# Fitting a helical minibinder to a TfoX N-terminal domain protein

A phenylalanine on a short loop between two strands was the most distinctive residue of the site on the target, a bacterial TfoX N-terminal domain protein. Its partner was a helical minibinder of 63 residues. All structures here were predicted, and every verdict on binding was computed from them, not measured.

Target sequence: MASTREYMEFVAGQLSGAGAITYRKLFGEYGLYCDGKFFGTVEGNQLYLKVTEAGRRLLPDAEIASPHEGSNLLTVEEVEDREFLAKLVRATCGELPAPKPKKPKASKPKKAEKEPNHKGEDLWKKT

Starting binder: HYYEFDDPYANFIFESFMEVIRNRGVERARRVLNRFRARAIETSQEVNRAWEEYYREYVREHQ

Predicted starting complex, target first:
Amino acid sequence: MASTREYMEFVAGQLSGAGAITYRKLFGEYGLYCDGKFFGTVEGNQLYLKVTEAGRRLLPDAEIASPHEGSNLLTVEEVEDREFLAKLVRATCGELPAPKPKKPKASKPKKAEKEPNHKGEDLWKKT
Amino acid sequence: HYYEFDDPYANFIFESFMEVIRNRGVERARRVLNRFRARAIETSQEVNRAWEEYYREYVREHQ
Repeated sequence: MASTREYMEFVAGQLSGAGAITYRKLFGEYGLYCDGKFFGTVEGNQLYLKVTEAGRRLLPDAEIASPHEGSNLLTVEEVEDREFLAKLVRATCGELPAPKPKKPKASKPKKAEKEPNHKGEDLWKKT
Repeated sequence: HYYEFDDPYANFIFESFMEVIRNRGVERARRVLNRFRARAIETSQEVNRAWEEYYREYVREHQ
């Protein structure tokens, strides 16, 4: 199920206390960024956050859902309390990696894998 | 080398696709990808093409 721009704009307004909220649409759904850091999504007109320890502490009863297959996201049902949302988003972002600077697109180098120390991410690498 | 998108949301979606392959297999992942491609009009052609290239390589290597 897709998300509407109207709902995304409403949610962005509700989250604005956390920082500079931006979003990007892919595949009919939205990714959300706070000061350039990707922290959550709007999918099916529902707000989700990347799962963090802080998010689970602040939303102890929230469902961990899969709004699209293969995902694992913390469901945020209440979007009316702007002050709480600002705290929640800031705390979530504090546990997430900083945004990377944009780079020219990676060229298509030869397939040479030199990172044996991480099994789960053998499909993509930085050049 | 593998694909890394400039957009971390695109990378997140890509990782979700990889999770489907690992847990449900290539045929299920193909159906998930096809549903995403049906929405491609609102997705950059670059991101969509990278997904297709990665999917085709993965299927070839795991057939």

That phenylalanine, target F27, initially met binder I13, F36, R39 and T43. Binder D7, P8, Y9 and F12 lay against the target's strands, while helices 1 and 2 reached the target loop carrying H68, E69 and G70. Each mutant was made from the best binder so far, called the template, and compared with it.

## The binder's loops

Y3I, in the N-terminal loop, left predicted binding essentially unchanged. The tyrosine had only grazed target L123, and isoleucine found no lasting partner. The binder moved and its I13 left target H68, but the aromatic ring at position 3 appeared dispensable. The starting design remained the template.

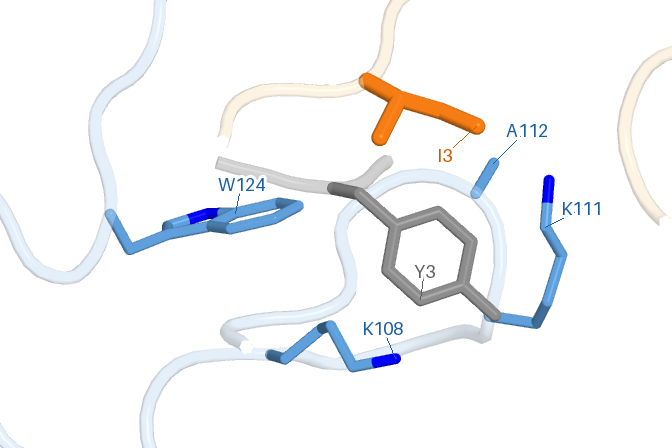
Y3I is shown with the old side chain in gray, the new one in orange, and target K108, K111, A112 and W124 in blue. In every panel, a dashed line is a polar contact in that particular model; the text goes by what most predictions agree on, which may be fewer bonds.

I41D, in the loop between helices 2 and 3, produced a large predicted gain. Neither side chain held a contact with the target, but the binder settled differently: its T43 hydrogen-bonded to the backbone of target K25, and its S44 and N48 reached target F27. Aspartate often suits turns and helix starts better than isoleucine, so it may have helped position helix 3. This mutant became the template.

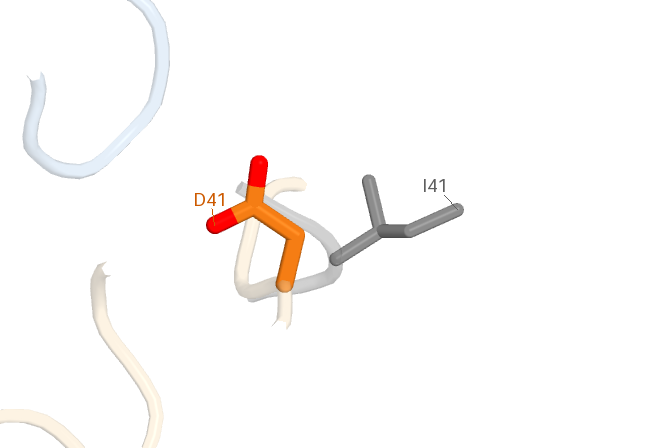
I41D is shown with the old binder superimposed on the new pose and no target residue near enough to draw.

## The F27 loop and its flanking strands

H1Q at the N-terminus, F36L in helix 2 and T43D in helix 3 together ranked higher. Position 1 had no stable partner before or after. Leucine 36 kept the contact with target F27 but gave up target H68, while aspartate 43 traded the backbone hydrogen bond for light contact with target R24, K25 and L26. Binder E4 gained a salt bridge to target K103, and binder S44 a hydrogen bond to the backbone of target F27. An acid plausibly suited that basic strand, though no single mutation could be credited. All three were carried forward.

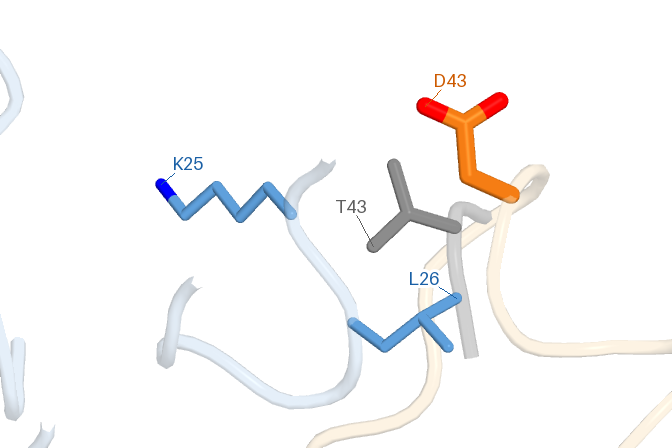
T43D is shown beside target K25 and L26.

With L36M, the ranking hardly moved. Methionine lay against target F27 as leucine had, despite a change in pose, suggesting that a more flexible hydrophobic chain did the same job. Leucine stayed.

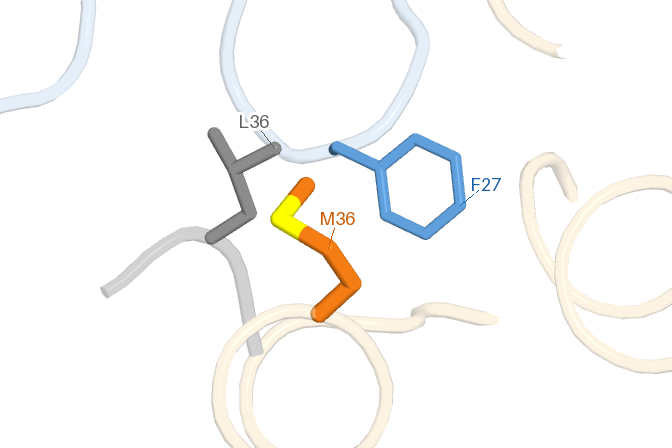
L36M is shown with target F27.

The helix 1 mutant Y9L was expected to be a much weaker binder. Tyrosine had spread across target L26, Y30, G31, Y33, F38 and T41. Leucine reached target R24 but lost Y30, Y33 and T41 from that patch. A broad, flat ring probably covered the strands in a way that a shorter, branched chain could not, and the template kept Y9.

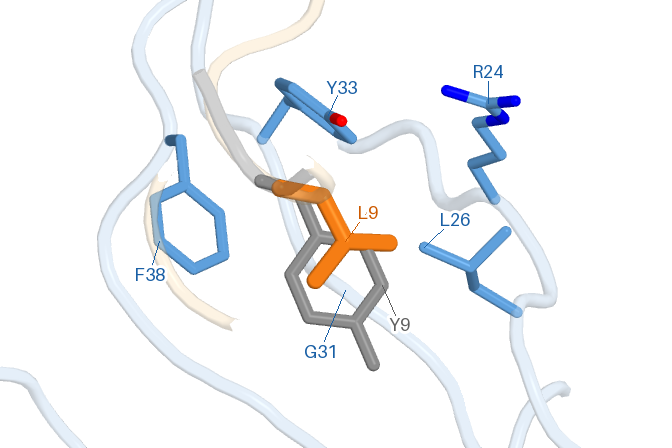
Y9L is shown among target R24, L26, G31, Y33 and F38, with the old binder overlaid on the new pose.

Combining D6G in the N-terminal loop, I13L in helix 1 and R35Q in helix 2 made no clear difference to predicted binding. Glycine lost the aspartate's contact with target K102, and glutamine lost the arginine's salt bridge to target E69. Leucine 13 kept target F27 and H68 and added L26. In the adjusted pose, binder W51 met target F27, while binder E4 parted from target K103. Gains and losses may have cancelled, and none of the mutations was kept.

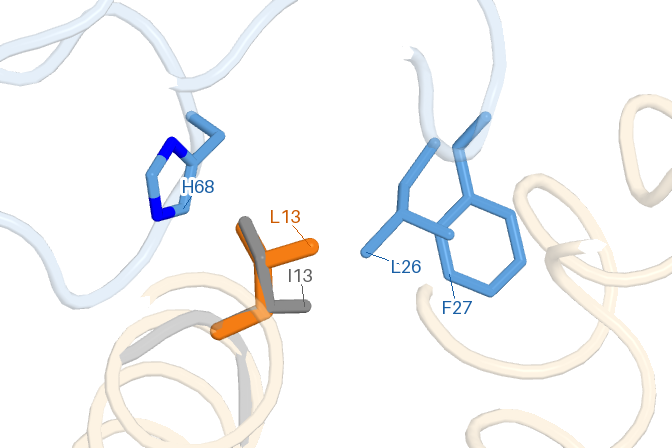
I13L is shown with target L26, F27 and H68, the old binder being fitted onto the new pose.

D43R reduced predicted binding. Aspartate had brushed target R24, K25 and L26, and arginine brushed only the latter two. Such faint contacts explained little, but charges act at a distance, and a positive side chain was probably unwelcome beside the target's arginine and lysine. D43 was retained.

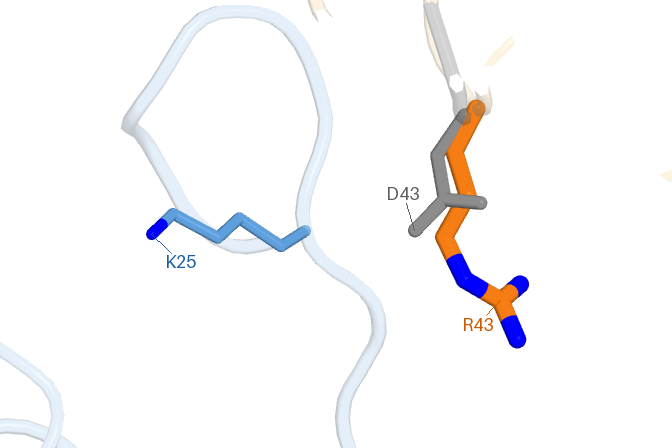
D43R is shown near target K25, with the old binder aligned to the new pose.

L36I ranked level with the template and was set aside. Isoleucine still rested against target F27, now joined by binder F17, while binder E19 slipped off target G70. With leucine, methionine and isoleucine faring alike, the exact shape of this hydrophobic side chain seemed unimportant.

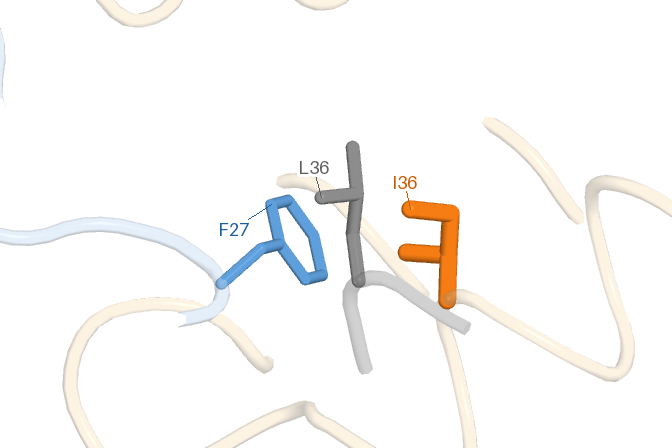
L36I is shown next to target F27.

## The charged edges of the site

R24Q, R28V and E53F, in helices 1, 2 and 3 respectively, brought a predicted loss. Both binder arginines had formed salt bridges with target E69, and E53 had lightly touched target K108 and P109. None of the replacements engaged the target steadily. As the binder moved, its W51 reached target F27 and its E4 lost target K103. Removing the positive charges around target E69 was a likely cause, although the mutations were not separated. The template stood.

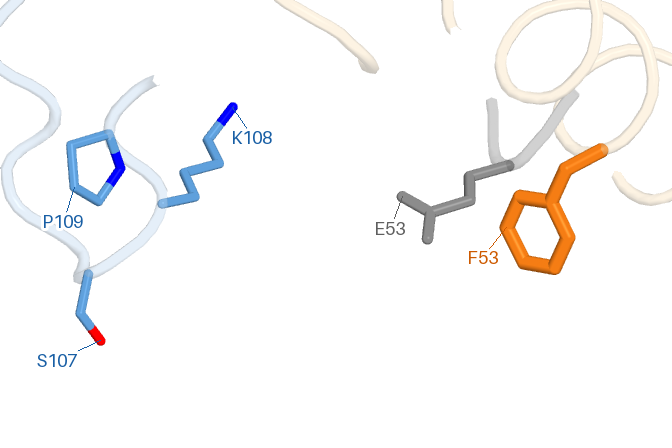
E53F is shown with target S107, K108 and P109.

The loop mutations E4V, D6S and A40T were jointly neutral in the ranking. Valine gave up the salt bridge to target K103, serine exchanged target K102 for a glancing contact with L123, and threonine only skimmed target F27, where alanine had nestled. The binder also repositioned, its S44 meeting target L26 but losing the hydrogen bond to target F27. Neither that bond nor the salt bridge seemed essential. The mutations were not adopted.

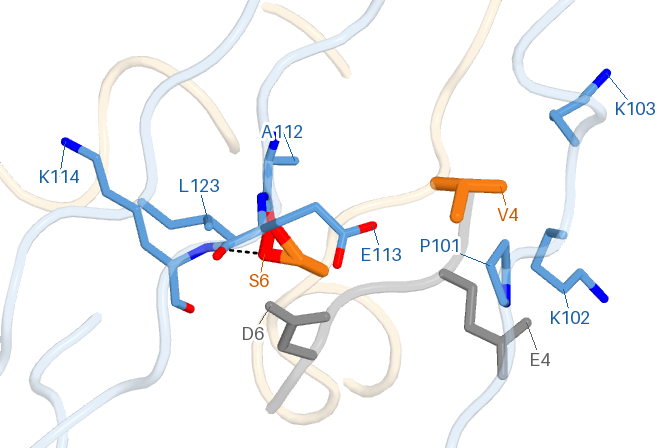
E4V and D6S are shown with target P101, K102, K103, A112, E113, K114 and L123.

The D6W mutant ranked lower and was dropped. Aspartate had lain against target K102, whereas tryptophan leaned on target K103 in an altered pose, and that lysine's salt bridge to binder E4 disappeared. Other mutants had lost the bridge without penalty, so the bulky indole may instead have seated the loop awkwardly. The contacts did not settle the cause.

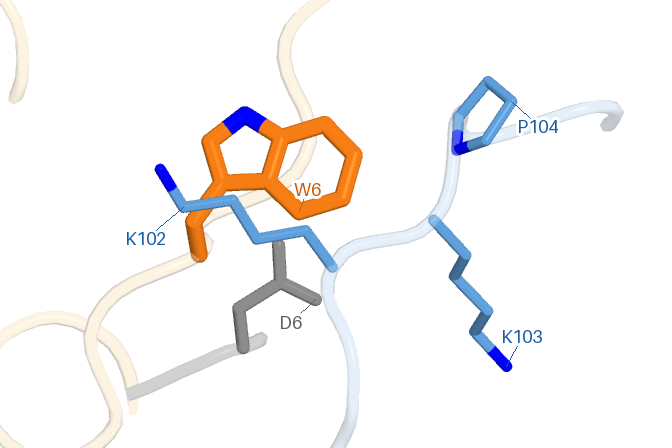
D6W is shown alongside target K102, K103 and P104.

## The aromatic face of the target

Predicted binding fell with F12M in helix 1. Phenylalanine had spanned target F38, H68 and L73, linking a strand to the neighbouring loop, but methionine held only F38. Binder P8 also lost target Y33, and binder E4 its bridge to target K103. The rigid ring apparently filled this space better than a slender chain, so F12 stayed.

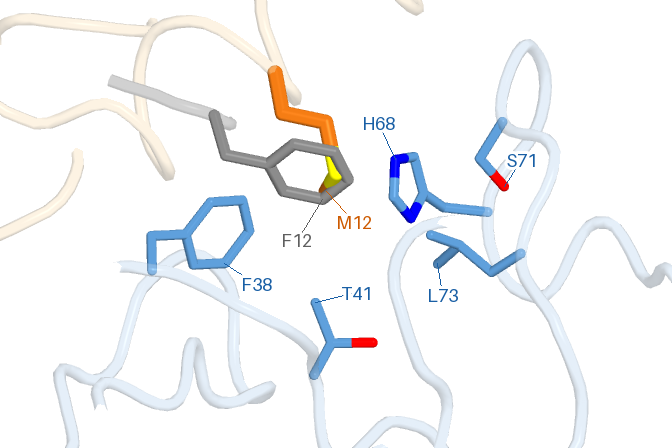
F12M is shown amid target F38, T41, H68, S71 and L73.

W51L, in helix 3, was expected to make a much stronger binder. The template's tryptophan had no consistent target partner, whereas leucine settled against target F27. In the new pose binder F12 also reached target S71, although binder E4 lost its bridge to target K103. Tryptophan had touched target F27 in some earlier mutants without an overall gain, so the smaller leucine probably offered a better fit as well as a contact. This mutant became the template.

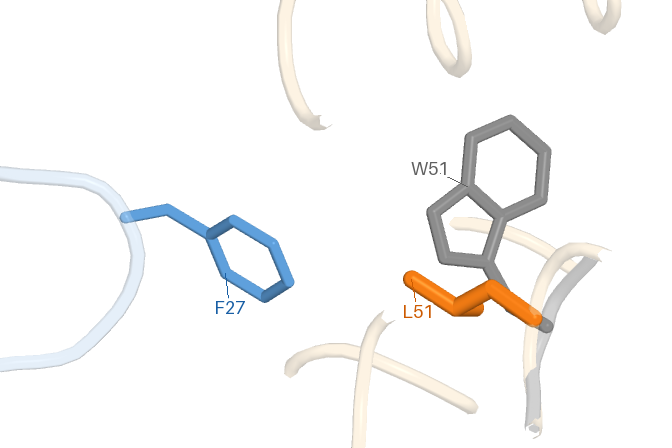
W51L is shown with target F27, after superposition of the old binder on the new pose.

## The lysine-rich tail and the nearby strands

D6Y gave neither a predicted gain nor a loss. Aspartate had skirted target K103, A106 and S107, while tyrosine rested on target P104, and the rearranged binder brought its E4 against target K125. Position 6 could thus accommodate a ring smaller than tryptophan's, at least in this template. D6 remained.

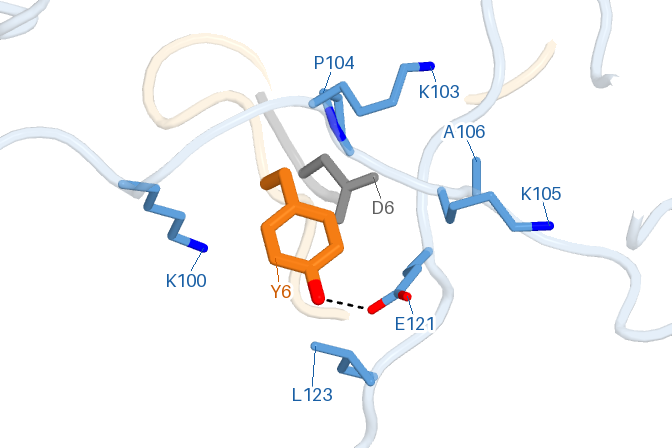
D6Y is shown with target K100, K103, P104, K105, A106, E121 and L123.

After the charge reversal E53K in helix 3, predicted binding was about the same. Glutamate's salt bridge to target K111 vanished, the pose changed, and lysine found no regular partner. Salt bridges to this probably flexible tail again seemed to add little, and the template was kept.

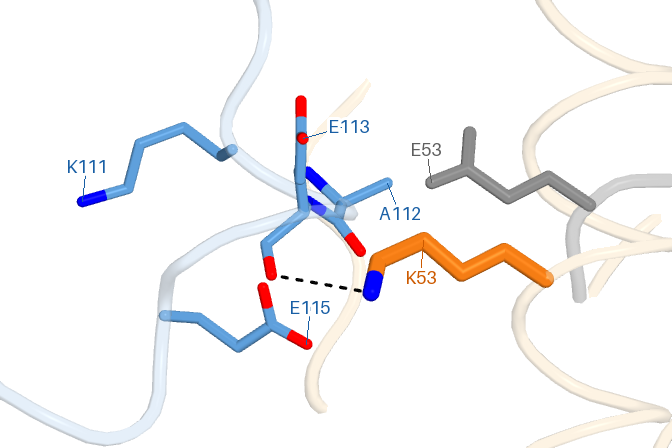
E53K is shown with target K111, A112, E113 and E115.

Y2D and Y3F in the N-terminal loop, together with E19Y in helix 1, ranked alongside the template. With the binder somewhat displaced, position 2 gained faint contacts with target K105 and N117, and position 3 lost equally faint ones with target K111 and A112. Tyrosine 19 lay on target G70 as glutamate had. These peripheral positions appeared tolerant, and the mutations were not carried forward.

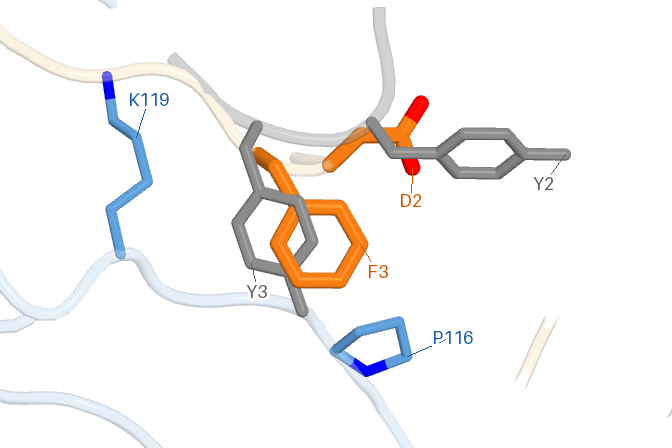
Y3F and Y2D are shown with target P116 and K119, the old binder being overlaid on the new pose.

D7Y just before helix 1, F12L within it and E46M in helix 3 gave a large predicted loss. Tyrosine 7 touched target R24 and L26 but lacked aspartate's salt bridge to target R24 and hydrogen bond to target Y33. Leucine 12 kept target F38 and H68 while losing S71 and L73. Methionine 46 exchanged target P109 for a slight contact with S107, and binder I13 moved from target L26 to H68 as the pose changed. The lost polar bonds and the smaller side chain at 12 were both plausible causes, but their shares could not be separated. The template was left as it was.

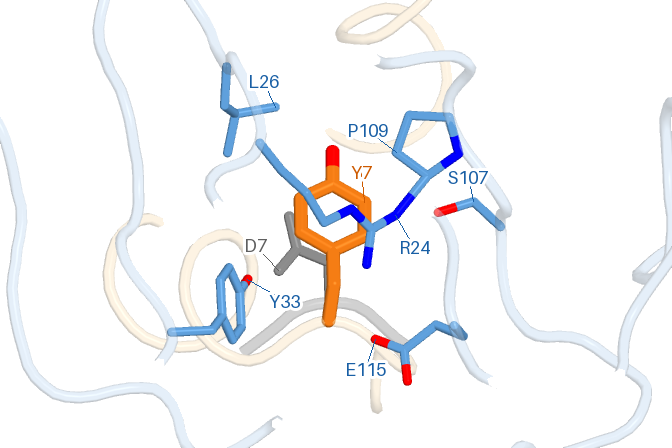
D7Y is shown with target R24, L26, Y33, S107, P109 and E115.

## The interface as a whole

The best design carried H1Q, F36L, I41D, T43D and W51L. It ranked far higher than the start, and its interface was predicted with confidence.

Final binder: QYYEFDDPYANFIFESFMEVIRNRGVERARRVLNRLRARADEDSQEVNRALEEYYREYVREHQ

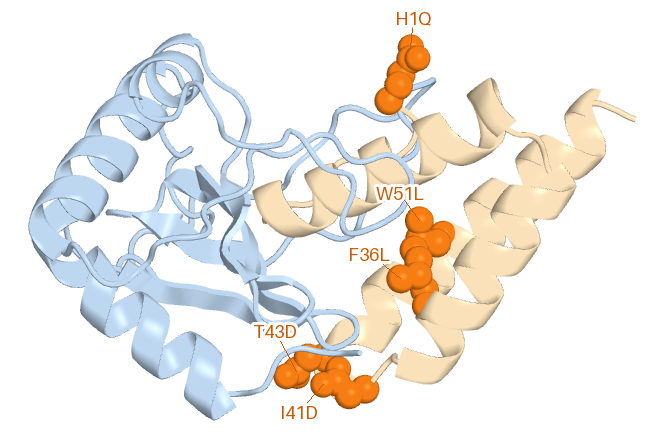
The final complex is shown with the target in pale blue, the binder in pale orange, and side chains that differ from the start as orange spheres.

Against the target's strands, the predictions favored aromatic rings at binder positions 9 and 12, probably supported by D7 pairing with target R24 and Y33. Around target F27 they favored moderately sized hydrophobic side chains, notably leucine at 51, with leucine, isoleucine or methionine equally acceptable at 36. They preferred aspartate to isoleucine at 41 and to arginine at 43 and, less certainly, favored a positive charge such as binder R28 facing target E69.

Contacts with the target's tail earned little in the predictions. The changes to avoid were aliphatic replacements for binder Y9 or F12, arginine at 43, tryptophan at 6 and, judging only from combined mutants, removal of the charged partners of target R24 and E69.